Side-chain choices for a minibinder against a YokE-like PH domain

How can a small helical protein cover a surface where nonpolar side chains lie among charged groups and the exposed backbone of a glycine-rich loop? It has to bury the greasy parts while leaving the polar ones with partners or access to water. That was the problem posed by this site on the YokE-like PH domain-containing protein from Brachybacterium.

Target sequence: MAWTRALQTFLAADMRNPQRGGGLTITLPEQVLEPDETVYEILVCRNVGDSWPFLVITDRRVVHAWYGMFRGWRVRDQVVAAEVAGASFEKKWITGRVHVHRRNGKPMTVKVGLGNSDWCGHIVDLLDHLAAGGAPPRT

Starting binder, 66 residues: QFLSWDKKYNYYSEEQLEKYGKLQLEYHEEFERLFKAGDLKKLKEAIAYYDKKIDEYVEKLKKELQ

Modelled complex:
Amino acid sequence: MAWTRALQTFLAADMRNPQRGGGLTITLPEQVLEPDETVYEILVCRNVGDSWPFLVITDRRVVHAWYGMFRGWRVRDQVVAAEVAGASFEKKWITGRVHVHRRNGKPMTVKVGLGNSDWCGHIVDLLDHLAAGGAPPRT
Amino acid sequence: QFLSWDKKYNYYSEEQLEKYGKLQLEYHEEFERLFKAGDLKKLKEAIAYYDKKIDEYVEKLKKELQ
């Protein structure tokens, strides 16, 4: 496994998380991200069926990816950085939802456990900050 | 005020991140091996072992940052 910018920043983001991705996530950067992509934060999403979904916020995009034991990581949806218009967190009875808003189109919505509500607030604040400041820095 | 997001991934040393990454890779490899072998008892034990080991290391590093 190559020691890339993407791996290094992904590990740092994972260490900050109250709900860490654990060993299942270690292959995400090499399978999904570019080697020089900078990960700002990640968010563990609620399992859907037999998949482990994650939200990954980088200097280039917001990626909704899921892991399957025999298929590896697959990108389900993504929002390029320039199209991110902010985010919101919607608290439901037993779950929550993070909506990543697009400048053009429907939001990208992920389900989260309510035990991670404070982290969802942090994720929304990050996405709102990025949207207000425009696209993340490029190389 | 928000800190620079670039600084969030930089306050762990490369050595600390490499050690964290080695633990997570070891966990990943053991998880895949046990899951594919269908050994659910050993898989549950491995999950508990690595969750504890990793939590202890991260808590140690967080205390060192204060």

All structures and binding effects described here were computed, and none was measured. Each variant was made from, and compared with, the best design so far, called the parent sequence.

The first variant put isoleucine in place of Tyr12 and aspartate in place of Gln24, and predicted binding was greatly reduced. In the parent sequence, loop residue Tyr12 lay against target Met15, while Gln24 in helix 2 touched target Gly22, Gly23 and Ile26 and hydrogen-bonded to the Gly23 backbone. The variant could not be placed reliably on the target, and neither change could be blamed alone.

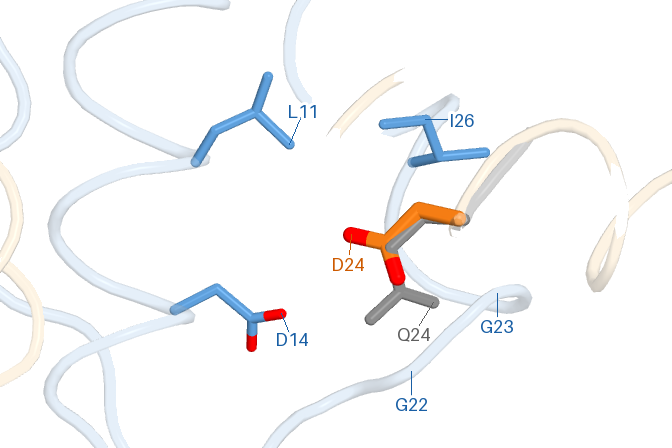
Aspartate (orange) in place of binder Gln24 (gray), with target Leu11, Asp14, Gly22, Gly23 and Ile26 in blue. Here and below, any dashes link polar atoms that lie close in one sampled model; the text counts only contacts that most of the models share.

Serine in place of Glu14 and histidine in place of Tyr20, both in helix 2, reduced predicted binding. Glu14 had hydrogen-bonded to target Trp3. Tyr20 had nestled among target Leu11, Asp14, Met15 and Arg20, with a hydrogen bond to Asp14. The shorter histidine may not have spanned that patch, though no dependable model of the complex emerged.

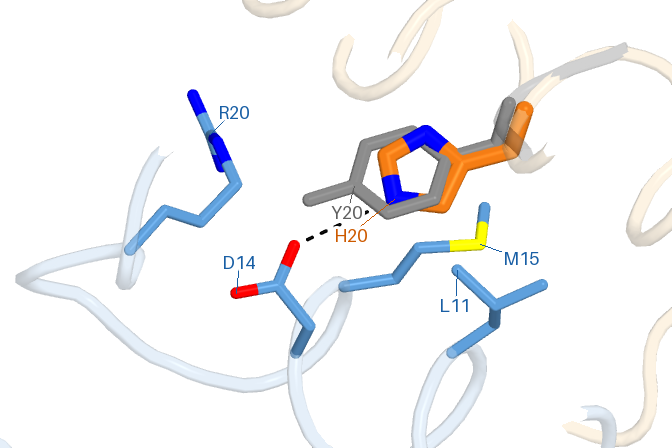
Histidine in place of binder Tyr20, with target Leu11, Asp14, Met15 and Arg20.

With methionine in place of Gln24, predicted binding was essentially unchanged, and the parent sequence was kept. Methionine still touched target Gly22 and Ile26 but gave up the hydrogen bond to Gly23. That bond was apparently dispensable when a flexible side chain of similar length filled the space.

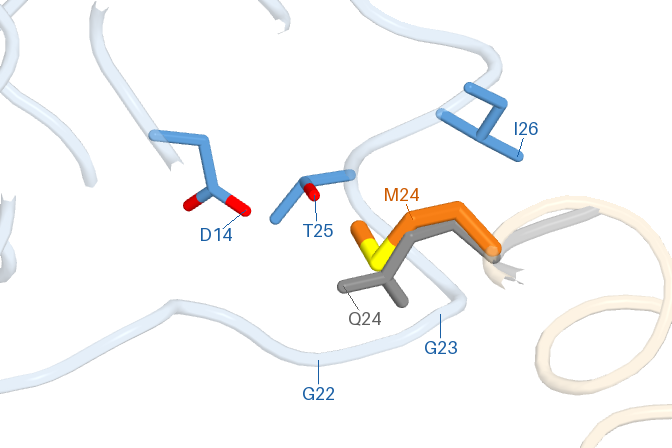
Methionine in place of binder Gln24, near target Gly22, Gly23 and Ile26.

Serine in place of Gln24, combined with aspartate in place of Ile54, sharply reduced predicted binding. No trustworthy bound structure was obtained. Serine was probably too short to match glutamine's reach to the target's glycine loop. Ile54, in helix 3, had only grazed target Arg20, but a charge at this formerly nonpolar position could have disturbed the binder's own packing.

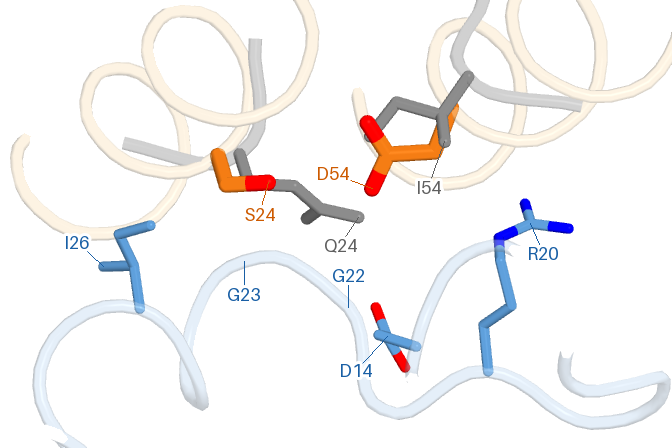
Serine and aspartate in place of binder Gln24 and Ile54, with target Asp14, Arg20, Gly22, Gly23 and Ile26.

Tryptophan in place of Tyr20, made alone, reduced predicted binding and left the binder's placement uncertain. An aromatic ring was evidently not enough. Tryptophan is bulkier and lacks tyrosine's hydroxyl, so it may have been unable to fit against target Leu11 and Met15 while also bonding to Asp14.

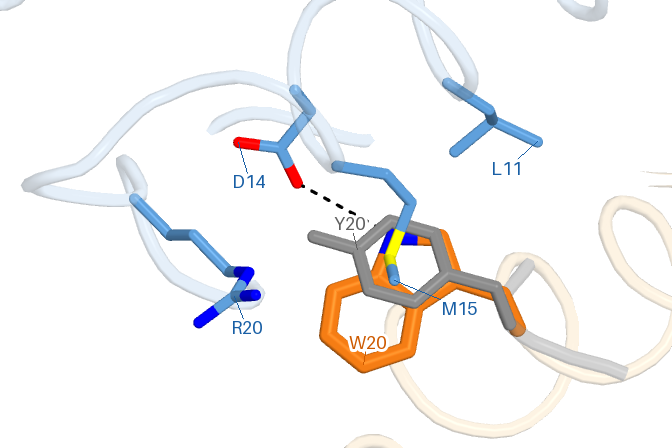
Tryptophan in place of binder Tyr20, with target Leu11, Asp14, Met15 and Arg20.

A variant with glutamine in place of Lys8 and tyrosine in place of Val58 showed reduced predicted binding. Lys8, in helix 1, had rested on target Arg16, and Val58, in helix 3, had just reached target Met15 and Arg20. A large ring might have crowded that edge, but without a reliable model the cause remained open.

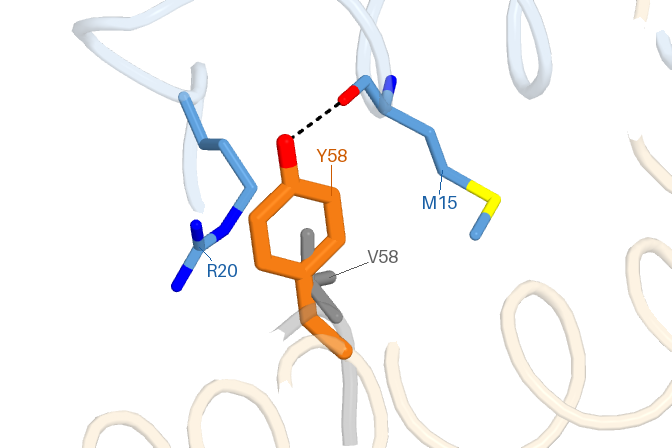
Tyrosine in place of binder Val58, with target Met15 and Arg20.

Phenylalanine in place of Trp5 left predicted binding about the same and was not carried forward. The helix 1 tryptophan had leaned on target His122 and Leu126, whereas the smaller ring found no lasting partner. Nearby binder residues also lost contacts, suggesting that this end of the starting design contributed little.

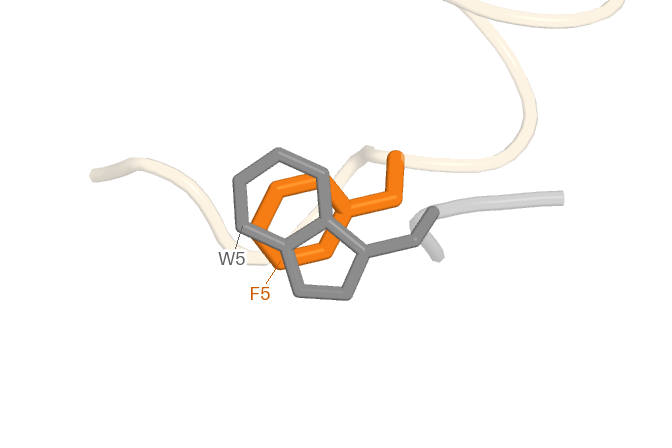
Phenylalanine in place of binder Trp5, with no target residue near enough to draw.

With alanine in place of Tyr20 and tryptophan in place of Phe31, predicted binding was greatly reduced, and no convincing complex was found. Alanine removed both the ring that covered target Leu11 and Met15 and the hydroxyl that met Asp14. Binder Phe31, farther along helix 2, had touched target Leu24 and Met69, so added bulk there may have shared the blame.

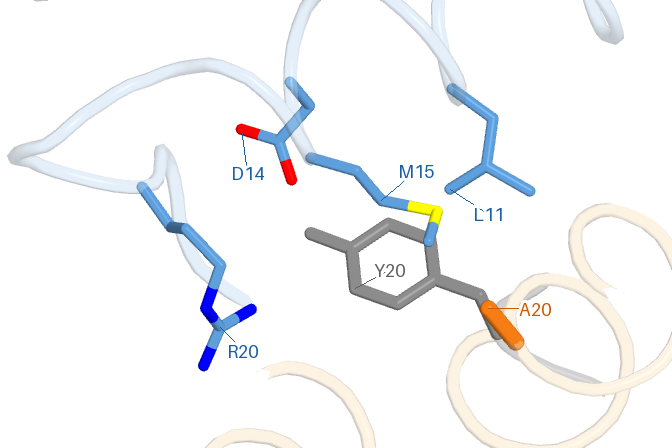
Alanine in place of binder Tyr20, with target Leu11, Asp14, Met15 and Arg20.

Glutamate in place of Tyr20, as a single change, reduced predicted binding by a wide margin. Its contacts could not be modelled with confidence. A likely explanation is that it stripped the aromatic cover from target Leu11 and Met15 and brought a negative charge toward target Asp14, costs that the neighboring Arg20 did not offset.

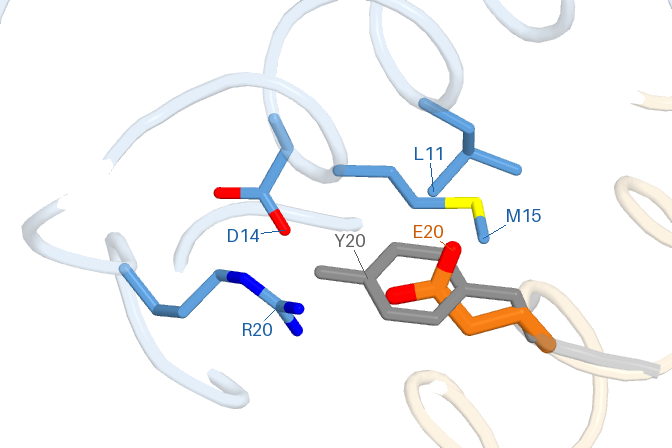
Glutamate in place of binder Tyr20, with target Leu11, Asp14, Met15 and Arg20.

Tryptophan in place of Leu17 came with alanine in place of Phe35, and the pair strongly reduced predicted binding. Near opposite ends of helix 2, Leu17 had fitted among target Trp3, Gln8, Leu11 and Ala12, and Phe35 against target Met69 and Phe70. One change may have overfilled its niche while the other removed nonpolar contact, but no clear bound arrangement was available to check.

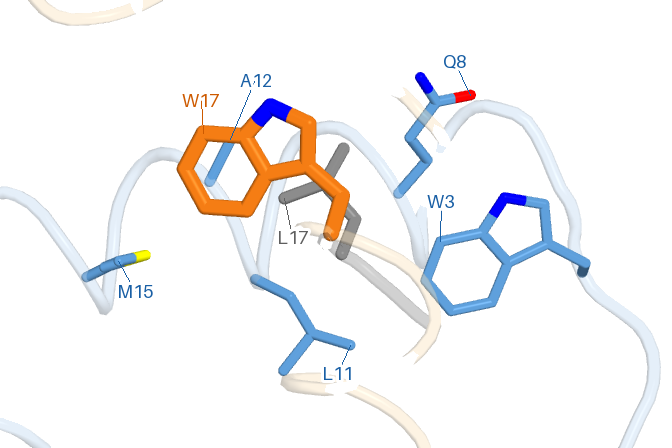
Tryptophan in place of binder Leu17, with target Trp3, Gln8, Leu11, Ala12 and Met15.

Glutamine in place of Glu32 made no appreciable difference to predicted binding, so the starting design remained the parent sequence. This helix 2 position kept its hydrogen bond to target Tyr67 and lost its contact with target Met69. The bond apparently did not require a negative charge.

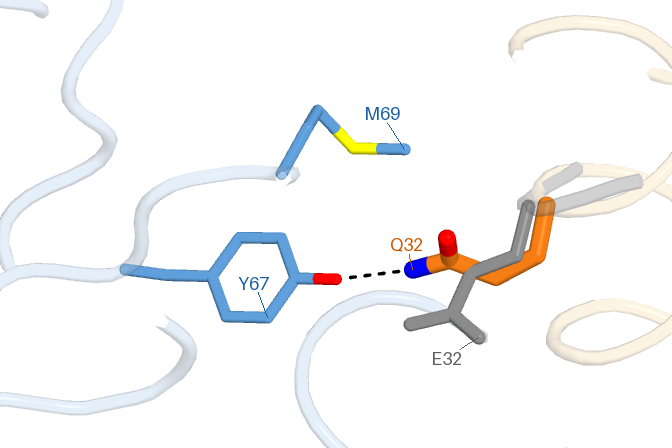
Glutamine in place of binder Glu32, with target Tyr67 and Met69.

Valine in place of Leu61, in helix 3, greatly improved predicted binding, and this variant became the parent sequence. Leucine had only brushed target Met15, yet the shorter valine settled against it, perhaps because less bulk allowed a closer fit. Elsewhere, binder Gln1 met target Arg60, and binder Phe2 left target Asp125 for Tyr40 and formed a backbone hydrogen bond with target Asp59. The hydrogen bond from binder Glu14 to target Trp3 was lost.

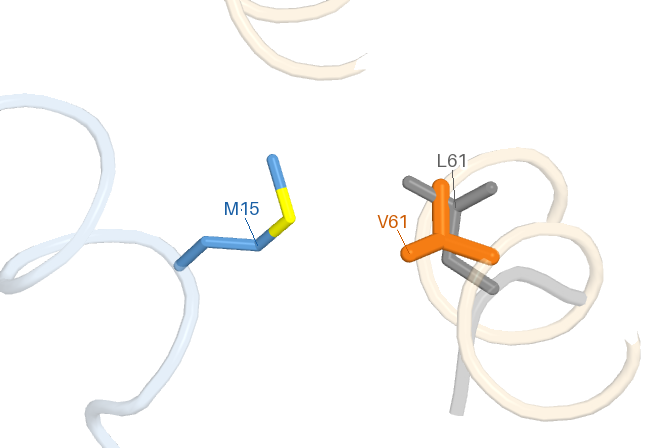
Valine in place of binder Leu61, with target Met15.

On this new background, isoleucine in place of Tyr12 and tryptophan in place of Ile54 greatly reduced predicted binding. Tyr12 had spanned target Ala12, Met15 and Arg16, whereas isoleucine reached only Met15. Binder position 54 still touched target Arg20, but the binder shifted and its first two residues lost their new contacts. Both variants containing Ile12 fared badly, hinting that a ring suited this position, although that change was never tested alone.

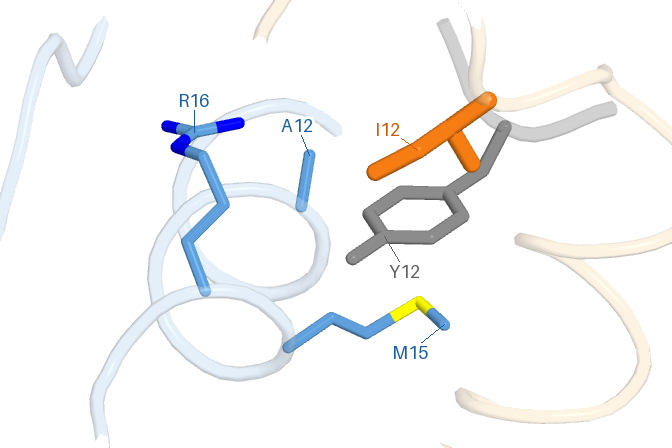
Isoleucine in place of binder Tyr12, with target Ala12, Met15 and Arg16.

With tryptophan in place of Val61, predicted binding was reduced. The large ring still touched target Met15, but the binder moved and its N-terminus let go of target Tyr40, Asp59 and Arg60. Together with the leucine comparison, this suggested that binder position 61 favored a compact side chain.

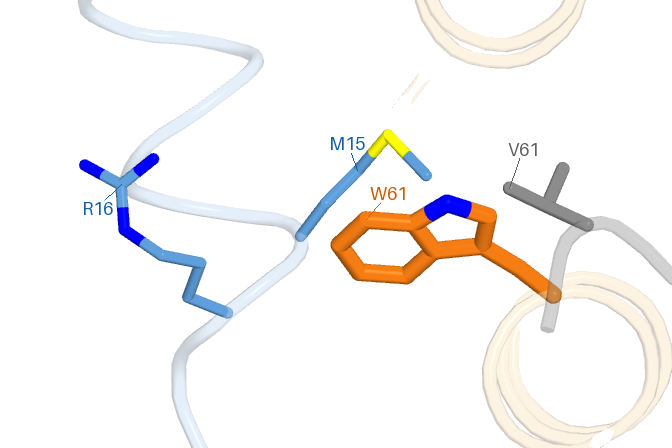
Tryptophan in place of binder Val61, with target Met15 and Arg16.

Phenylalanine in place of Tyr12, together with alanine in place of Val61, improved predicted binding, and both changes entered the parent sequence. Phe12 kept only target Met15 of tyrosine's partners, and Ala61 scarcely reached that residue. The binder repositioned, giving up the same N-terminal contacts, which were therefore apparently not essential. In exchange, binder Tyr11 met target Arg138, binder Asp51 met target Arg20, and binder Tyr27 hydrogen-bonded to the backbone of target Gly23. This variant alone could not apportion the credit.

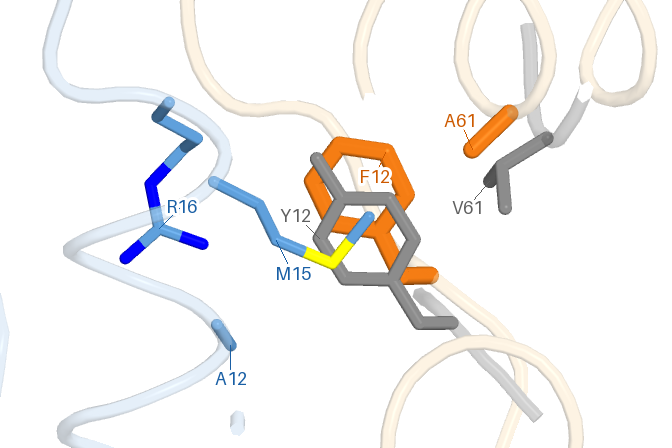
Phenylalanine and alanine in place of binder Tyr12 and Val61, with target Ala12, Met15 and Arg16.

Glutamate in place of Tyr9 and isoleucine in place of Gly21 together reduced predicted binding. In the binder's loop, Tyr9 had lain against target Arg16, Glu41 and Pro137 and hydrogen-bonded to the backbone of target Tyr40. Glutamate held none of these, possibly being repelled by Glu41. In helix 2, Ile21 pressed on target Trp3, Gln8 and Leu11 where glycine had made little contact, but binder Leu17 and Gln24 lost interactions, so either change could have been costly.

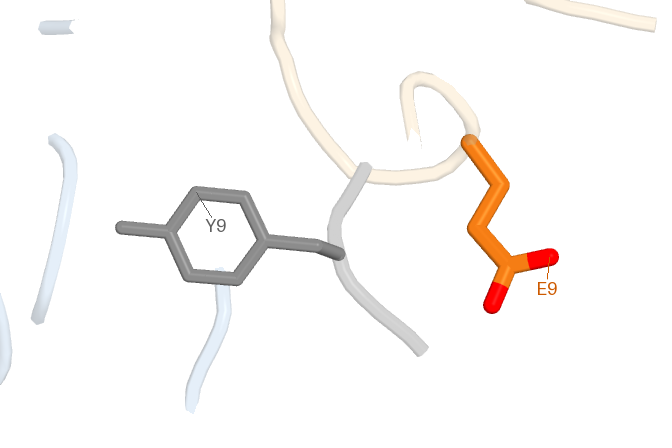
Glutamate in place of binder Tyr9, with no target residue near enough to draw.

Threonine in place of Glu14 left predicted binding effectively unchanged and was not adopted. By now this binder glutamate only skimmed target Trp3, and threonine made no persistent contact, so there seemed little to lose.

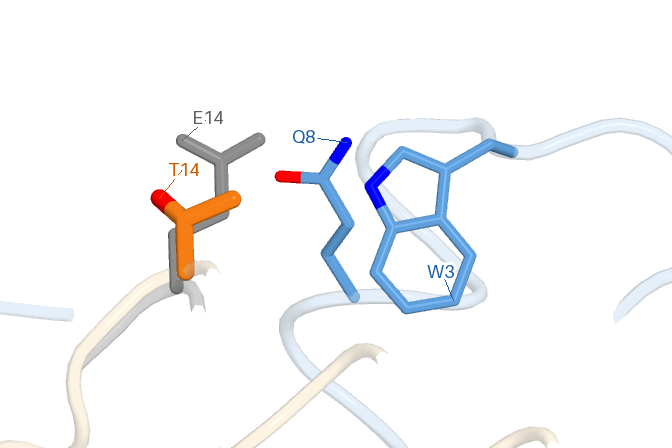
Threonine in place of binder Glu14, with target Trp3 and Gln8.

Putting tyrosine back in place of Phe12, with Ala61 retained, reduced predicted binding. Both rings rested on target Met15, but with tyrosine, binder Leu17 and Glu18 lost touch with target Trp3, and binder Tyr20 lost its hydrogen bond to target Arg20. This comparison isolated the hydroxyl as a liability on this background, perhaps because accommodating it nudged helix 2 out of position.

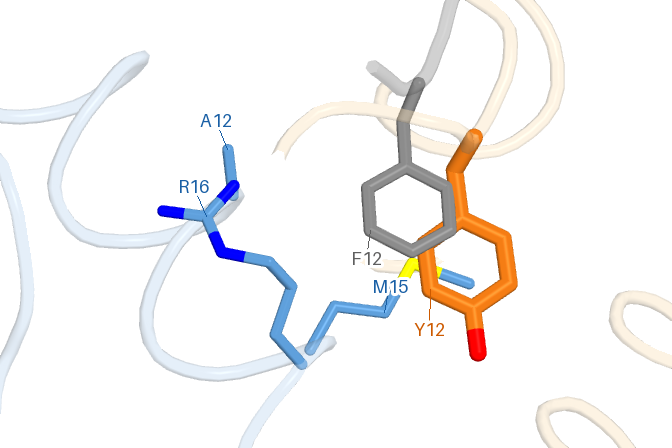
Tyrosine in place of binder Phe12, with target Ala12, Met15 and Arg16.

With arginine in place of Tyr11, predicted binding was reduced. The loop tyrosine had lain against target Arg138, a pairing that suits an aromatic ring. The change brought two positive charges close together, and they probably repelled each other.

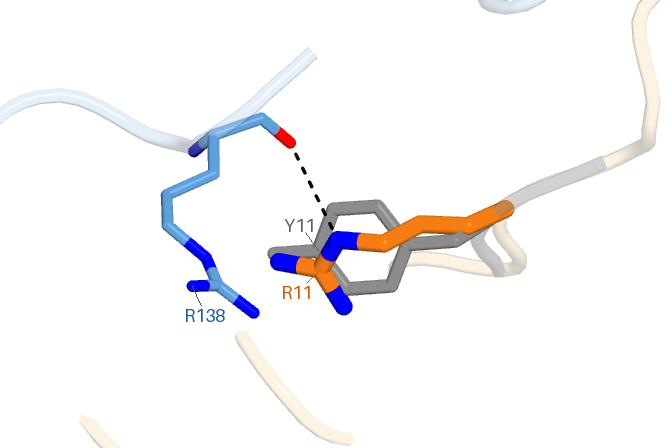
Arginine in place of binder Tyr11, with target Arg138.

The best design overall carried phenylalanine in place of Tyr12 and alanine in place of Leu61. Its predicted binding was greatly improved over the start, and its interface was modelled with confidence.

Final sequence: QFLSWDKKYNYFSEEQLEKYGKLQLEYHEEFERLFKAGDLKKLKEAIAYYDKKIDEYVEKAKKELQ

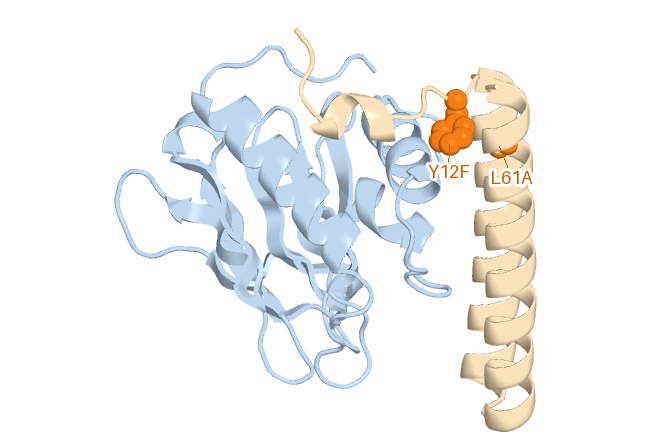
The final complex, with the target in pale blue, the binder in pale orange and the side chains that differ from the start as orange spheres.

The predictions favored a close nonpolar fit around target Met15, supplied by binder Phe12, Tyr20, Tyr57 and Val58, with a small residue at position 61. Tyrosine outperformed every alternative tried at binder position 20, plausibly because it covered target Leu11 and Met15 while hydrogen-bonding to Asp14 and Arg20. In the binder's loop, the best model set Tyr9 against target Arg16 and Tyr11 against target Arg138. It also placed binder Leu17 against target Trp3, Leu11 and Ala12, binder Tyr27 and His28 in hydrogen bonds with the target's Gly23 backbone, and binder Asp55 in a salt bridge with target Arg20, although these four were not tested individually.

Binder position 24 accepted glutamine or methionine, and positions 5, 14 and 32 tolerated modest changes on the backgrounds tried. The predictions argued against bulk at binder position 61, a hydroxyl on the ring at 12, an acid at 20 near target Asp14, and a positive charge at 11 near target Arg138. With less certainty, since the evidence came from paired changes, they also disfavored short polar side chains at 24, an acid at 9 and the loss of the ring at 12.